# Fitting a nanobody to a halobacterial ester cyclase

The surface this nanobody covers, on an ester cyclase from Halobacteria, is made of helical residues and neighboring loops. It offers a mix of hydrophobic, polar and acidic side chains.

Target sequence: MATEFEVTNKEVTQRIWDLIEDNDLDGLDEVLAEDVALRLPGQPEIRGIDGYKEYIRTYREAFPDTEIEVHDMFSDDDVVVTHFTWRATHEGEIEGIEATGNVVESPGMTLNRFENGKAVEDFNYWDNLDFFQQLGVMEPPTD

Starting nanobody: EVQLVESGGGVVQPGGSLRLSCVASRIEYTLKVVAWYRQTPGNQRDWLATILLSGIQFYADSVKGRFTVSRDNAKNTVYLQMNSLRPEDTALYYCRDLGRDYWGQGTLVTVSS

Co-folded model of the target and the binder:
Amino acid sequence: MATEFEVTNKEVTQRIWDLIEDNDLDGLDEVLAEDVALRLPGQPEIRGIDGYKEYIRTYREAFPDTEIEVHDMFSDDDVVVTHFTWRATHEGEIEGIEATGNVVESPGMTLNRFENGKAVEDFNYWDNLDFFQQLGVMEPPTD
Amino acid sequence: EVQLVESGGGVVQPGGSLRLSCVASRIEYTLKVVAWYRQTPGNQRDWLATILLSGIQFYADSVKGRFTVSRDNAKNTVYLQMNSLRPEDTALYYCRDLGRDYWGQGTLVTVSS
């Protein structure tokens, strides 16, 4: 059974998530465009695969037990949207915040746009306030 | 020990604006996660806004739309831009580095006609 088979944008998207969860940044070369645009809530856009990898490296260093659960994935034309939950323990410095040991569970949505089988855009939507409150750094003053 | 230093407080009429600044007392200390608070006599400090190292911002409902927190990492400075000031904004304003729990002495803002 040798059927020629085109890898779908959904399959590539799932591979991106698997590579991030496995902390396999070199593998991203096969699925991200060199000039990929990474958009993150409340932060300036990051352009280029090297910046994308540095962002992932920084978060994976602070959250080494990261688990990503994909709940839903929808595709239309050159776009794939993923609904996921990111779960990890805060074990290293992130955003200037020293490790707290707190567990975080953060749902999110990502839109990936594809050209020639590689993601050229990665637009992310999640609740920053909820995330950083779970880390334990966003609490009312007590004194 | 590092202390934070607020500046820019003063007397302003209702509807006016002020910009507060927050720096570290030691040049070698890089500000991390900075939050702004205010306090009136006899009351607890109220949280107003927080800015993370990357520029991610959070606001209390009471000041959202009127106050803006920002940072200039090249100058190691955090700002609080306060617009449309009201008499109830009269308070002592503090900045705090949440990473090391360093505080400032506060800068007084008085809003009166």

Every structure and every effect on binding here is a computational judgment, not a measurement. Residues are numbered sequentially along each chain, without an antibody numbering scheme. All swaps are in the binder, and each design is built on and compared with the current lead, initially the starting nanobody.

## 1. T to W at position 50

Binder T50, in CDR2, rests against target M138. Is tryptophan here predicted to strengthen or weaken binding?

Neither; predicted binding stays about the same, and the swap is not kept. W50 reaches target V137 as well as M138, while binder Y37 loses target P141. The site seems to accept bulk without rewarding it.

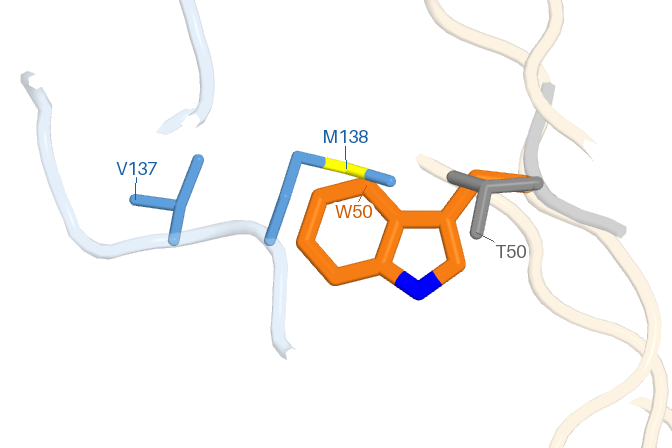
T to W at position 50, with the old side chain gray, the new one orange and target V137 and M138 blue. In every panel, a dashed line is a polar contact in that particular model; the text goes by what most predictions agree on, which may be fewer bonds.

## 2. L to R at position 52, G to D at position 55

In CDR2, L52 lies against target E95 and F132, and G55 grazes target G42. Are two charged replacements good or bad for binding?

Very bad, by prediction, so the current lead stands. No reliable bound arrangement emerges. Burying charge near target F132 may be costly, but either swap could be responsible.

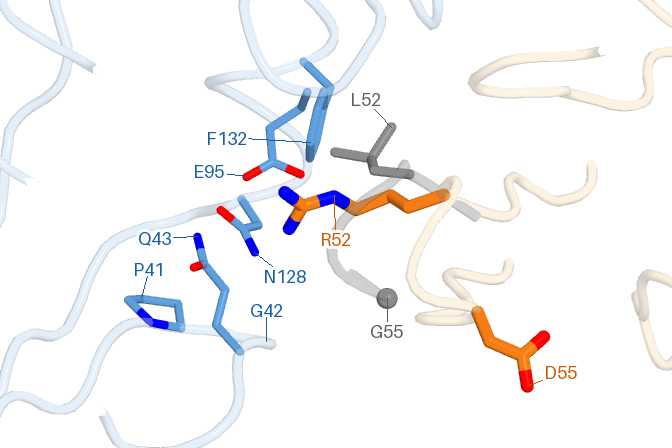
L to R at position 52 and G to D at position 55, with target G42, E95 and F132.

## 3. T to I at position 50, I to V at position 56

Binder T50 touches target M138, and I56 in CDR2 meets target Q43, N128 and F132. Is this design better, worse or the same as the current lead?

It is predicted to be worse and is dropped. I50 still touches M138, but V56 trades target F132 for G42. Among other shifts, binder L53 loses its backbone-to-backbone hydrogen bond with target E95. Valine may be too short, though its effect is not isolated.

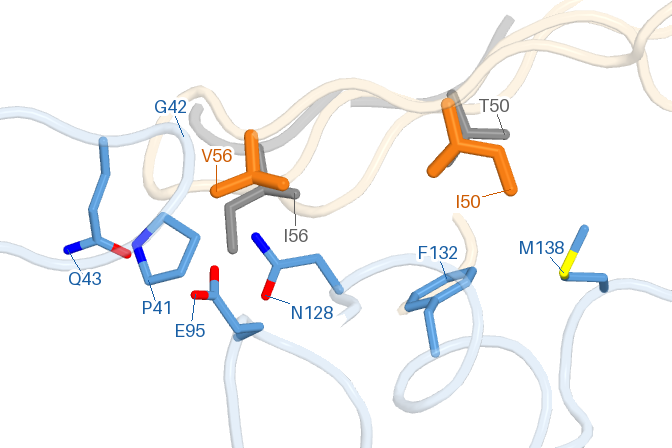
I to V at position 56 and T to I at position 50, with target G42, Q43, N128, F132 and M138.

## 4. L to G at position 52, G to Q at position 99

Binder L52 contacts target E95 and F132, while G99 in CDR3 has no consistent partner. Is this pair of swaps neutral for binding?

No, it is predicted to be beneficial, and the design becomes the current lead. G52 only brushes the leucine's partners, and Q99 reaches target E98. Binder V33 gains target F132, although it and K32 leave target G96. Removing the leucine may let V33 move in, but the credit cannot be divided from this design alone.

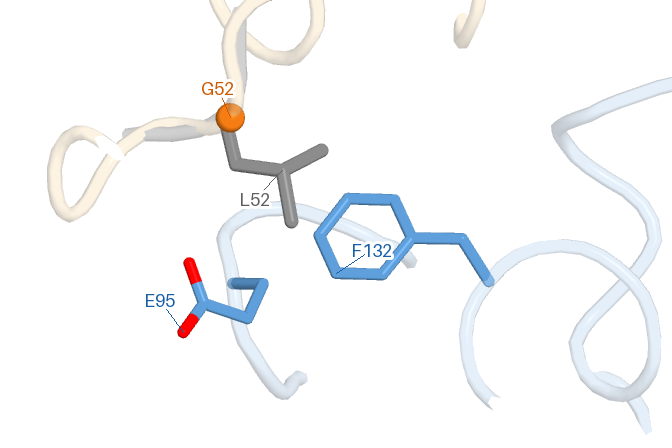
L to G at position 52, with target E95 and F132.

## 5. L to Y at position 53, I to S at position 56

In CDR2, L53 leans on target E95, and I56 on target Q43, N128 and F132. Briefly, what do these swaps do to binding?

They impair predicted binding severely and are discarded. The complex is too uncertain to read. A small polar serine plausibly gives up hydrophobic packing, though the tyrosine may also contribute.

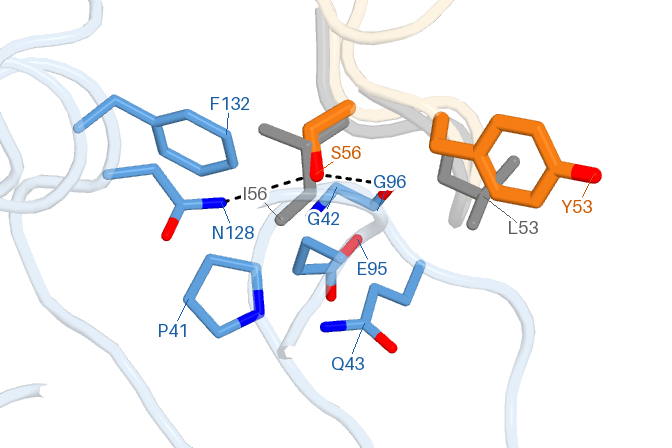
I to S at position 56 and L to Y at position 53, with target Q43, E95, N128 and F132.

## 6. F to L at position 58, L to M at position 98

F58 in CDR2 covers target N128, L129, F132 and M138, while L98 in CDR3 skims target V137 and M138. Is this design predicted to strengthen or weaken binding?

Neither; the prediction hardly moves, and the current lead stays. L58 gives up only M138, and M98 settles against V137 and M138. The swaps may offset each other, or each may matter little.

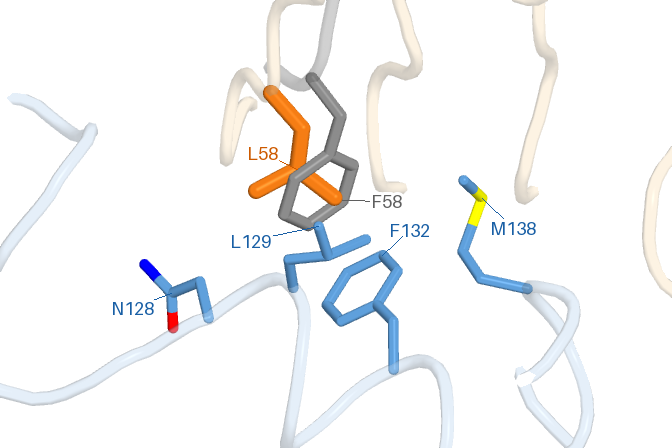
F to L at position 58, with target N128, L129, F132 and M138.

## 7. T to R at position 50, L to R at position 98

Binder T50 sits on target M138, and L98 lightly touches target V137 and M138. Good or bad for binding: arginine at both?

Bad, by a wide predicted margin, and neither swap is kept. The nanobody cannot be placed with confidence. This hydrophobic patch probably offers little to compensate for burying positive charge.

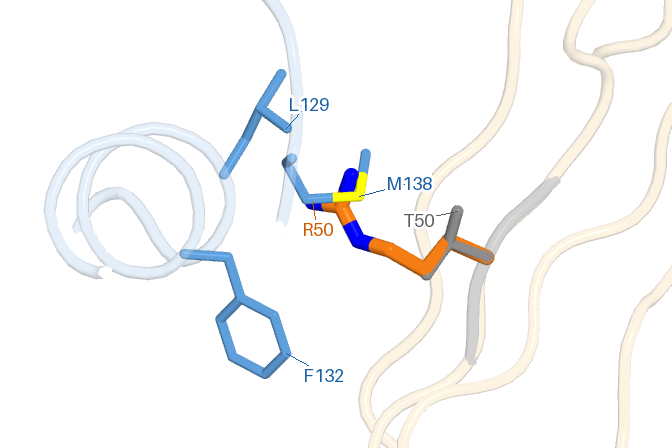
T to R at position 50, overlaid on the earlier design's pose, with target L129, F132 and M138.

## 8. L to K at position 53

Binder L53 rests on target E95, in an acidic loop. Is lysine better, worse or the same for binding?

Better, by prediction, and this design is now the current lead. K53 touches target E95 and G96 and makes backbone hydrogen bonds with E95. Binder K32, W47 and I56 gain target G96, L129 and E95 respectively, though K32 loses a salt bridge to target E93. Lysine likely suits the acidic surroundings better than leucine, even without a salt bridge of its own.

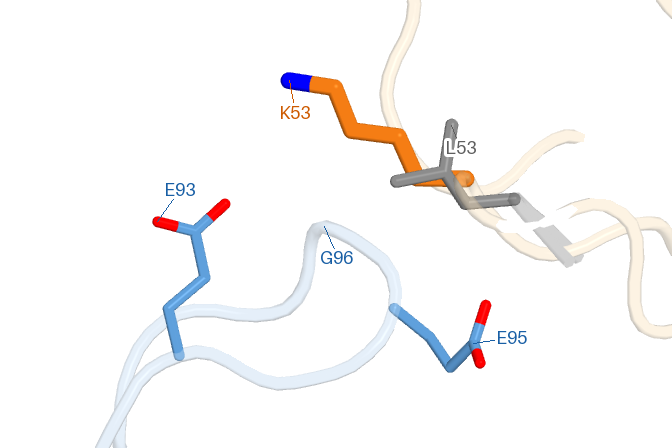
L to K at position 53, with target E93, E95 and G96.

## 9. S to H at position 54, F to N at position 58

S54 in CDR2 hydrogen-bonds to target E95, and F58 spans target N128, L129, F132 and M138. Is replacing both a neutral change?

No, it is predicted to be highly detrimental, so the current lead holds. No dependable complex results. Histidine may not reproduce serine's close hydrogen bond, and asparagine is a poor match for hydrophobic partners; either could explain the loss.

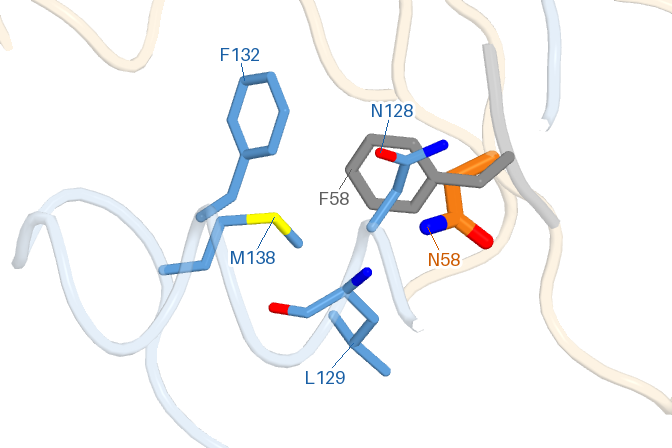
F to N at position 58, overlaid on the earlier design's pose, with target N128, L129, F132 and M138.

## 10. G to L at position 52, Q to N at position 99

Binder G52 grazes target E95, while Q99 lies against target E98 and hydrogen-bonds to its backbone. In short, what happens to binding?

Predicted binding falls sharply, and the design is set aside. L52 contacts target E95, I97 and F132, while binder V33 loses F132 and K53 loses a hydrogen bond to E95. N99 bonds to the backbone of target G96 and E98, so its contacts suggest no obvious harm. Leucine may be displacing its neighbors, but the swaps are not separated here.

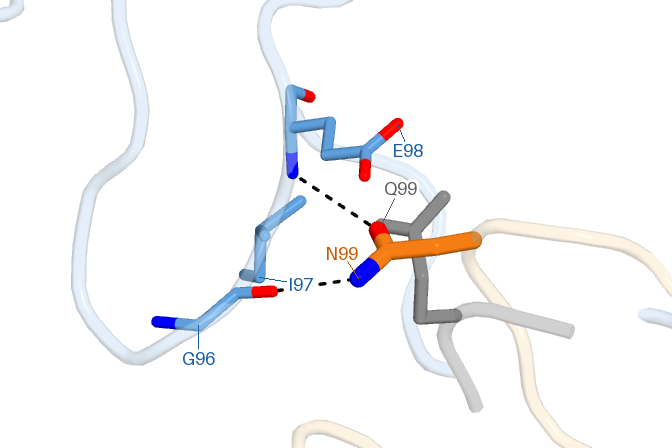
Q to N at position 99, with target G96, I97 and E98.

## 11. F to I at position 58, R to E at position 100

Binder F58 touches target N128, L129, F132 and M138, and R100 in CDR3 forms a salt bridge with target E98. Are these swaps predicted to strengthen or weaken binding?

They are predicted to strengthen it, and both enter the current lead. I58 keeps all but M138, and binder T50 gains target F132. E100 has no stable partner, and binder R96 loses its salt bridge to target E139. The smaller isoleucine may allow closer packing around F132, but the contacts do not clearly explain the gain or show which swap supplies it.

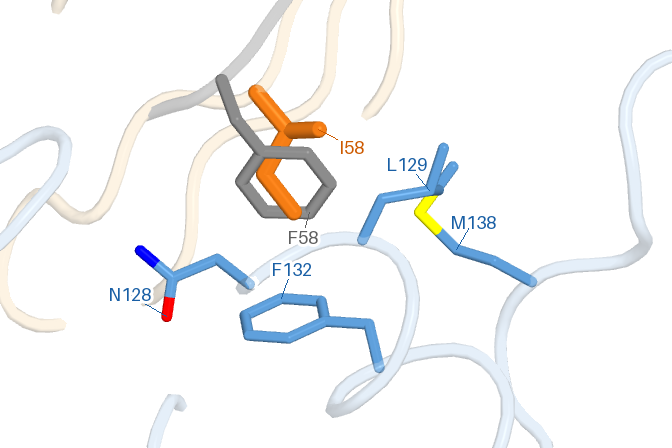
F to I at position 58, with target N128, L129, F132 and M138.

## 12. G to F at position 52

Binder G52 makes only glancing contact with target E95 and F132. Is phenylalanine here good or bad for binding?

Bad, according to the prediction, so glycine stays. F52 reaches target E95, I97, F132 and M138, but binder V33 and T50 both lose F132. The ring seems to win its contacts at its neighbors' expense.

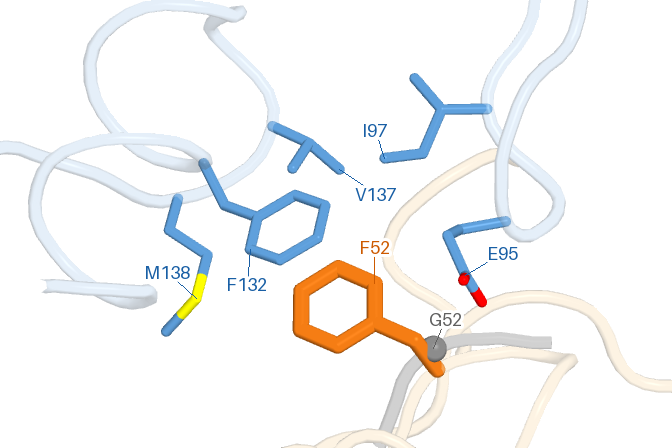
G to F at position 52, with target E95, I97, F132 and M138.

## 13. I to P at position 56, L to G at position 98

Binder I56 nestles among target Q43, E95, N128 and F132, and L98 touches target V137. Is this design better, worse or the same as the current lead?

It is predicted to be far worse and is not kept. P56 loses N128, G98 scarcely reaches V137, and binder V33 and T50 come off target F132. Both swaps remove hydrophobic bulk, and proline may also distort the CDR2 backbone.

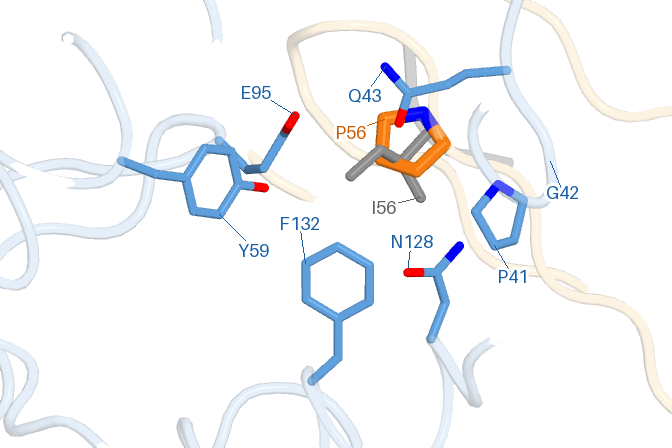
I to P at position 56, with target Q43, E95, N128 and F132.

## 14. I to W at position 56

Binder I56, between target Q43, E95, N128 and F132, now changes alone. Is tryptophan neutral as far as binding goes?

No, it is computed to be strongly detrimental, and isoleucine remains. There is no trustworthy bound structure to inspect, but the large ring is probably more than this space can hold.

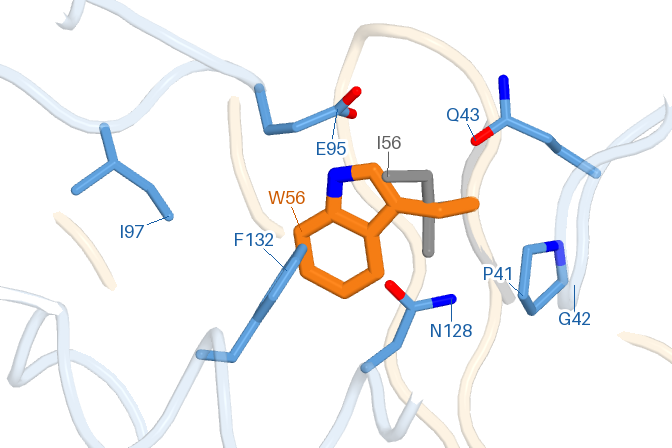
I to W at position 56, overlaid on the earlier design's pose, with target Q43, E95, N128 and F132.

## 15. G to L at position 52

Binder G52 is just within reach of target E95 and F132. Briefly, what does restoring leucine by itself do to binding?

It impairs predicted binding, so the current lead is unchanged. L52 presses on both target residues, while binder V33 and T50 lose F132 and K32 loses target G96. Phenylalanine causes the same losses, which suggests that a bulky side chain here obstructs the surrounding fit.

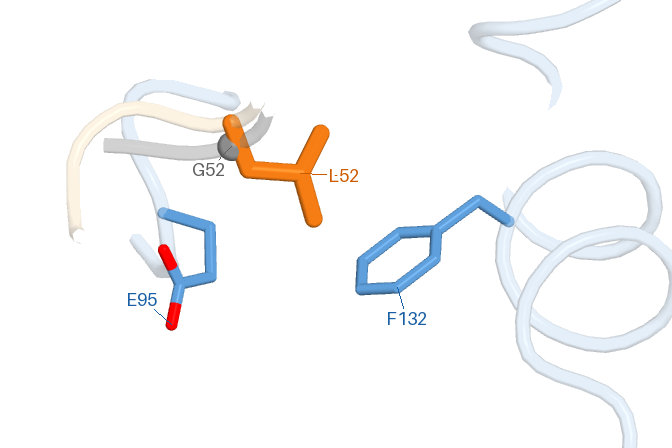
G to L at position 52, with target E95 and F132.

## 16. K to R at position 53, I to L at position 56

Binder K53 touches target E95 and G96, with backbone hydrogen bonds to E95, and I56 meets target Q43, E95, N128 and F132. Is this pair predicted to strengthen or weaken binding?

Neither; predicted binding is about the same, and the swaps are not carried forward. Those contacts all persist, and R53 adds a salt bridge to target E93 with no evident net benefit. Both positions appear to tolerate close chemical relatives.

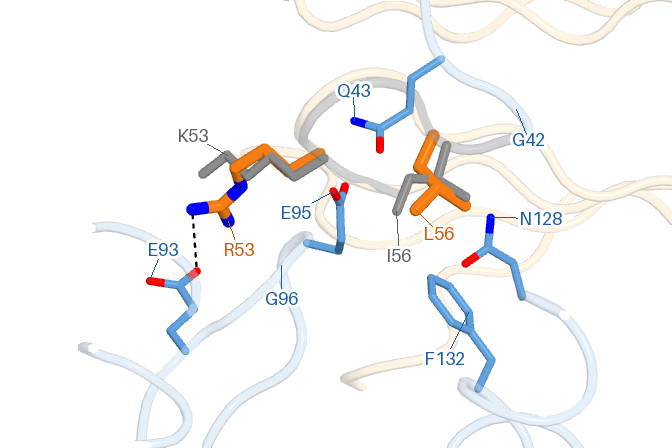
I to L at position 56 and K to R at position 53, with target Q43, E93, E95, G96, N128 and F132.

## What this target wants from a binder

The best overall is design 11, predicted to bind far better than the start. It carries L to G at position 52, L to K at position 53, F to I at position 58, G to Q at position 99 and R to E at position 100.

Final sequence: EVQLVESGGGVVQPGGSLRLSCVASRIEYTLKVVAWYRQTPGNQRDWLATIGKSGIQIYADSVKGRFTVSRDNAKNTVYLQMNSLRPEDTALYYCRDLQEDYWGQGTLVTVSS

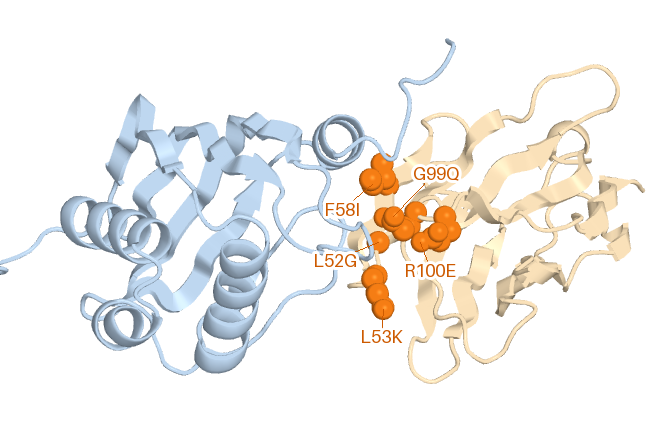
The whole final complex, with the target pale blue, the binder pale orange and side chains that differ from the start as orange spheres.

The predictions favor close packing around target F132, shared by binder V33, T50, I56 and I58, with W47 and L98 covering nearby target L129, M138 and V137. Position 56 does best with isoleucine or leucine, and position 58 with a hydrophobic side chain that need not be aromatic. At position 52, glycine beats leucine and phenylalanine, apparently by leaving its neighbors room.

Along the target's acidic loop, they favor a positive side chain at binder position 53, with K53 and S54 hydrogen-bonding to target E95. Binder Q99 and Q57 add hydrogen bonds to the target backbone at E98 and G42 respectively. The individual value of binder I58, Q99 and E100 remains uncertain, since each arrives with another swap.

The predictions argue against bulk at position 52 and tryptophan at 56. On the less direct evidence of paired swaps, they also discourage charges facing the hydrophobic patch, small residues or proline at 56, and giving up the serine at 54 together with the hydrophobic residue at 58.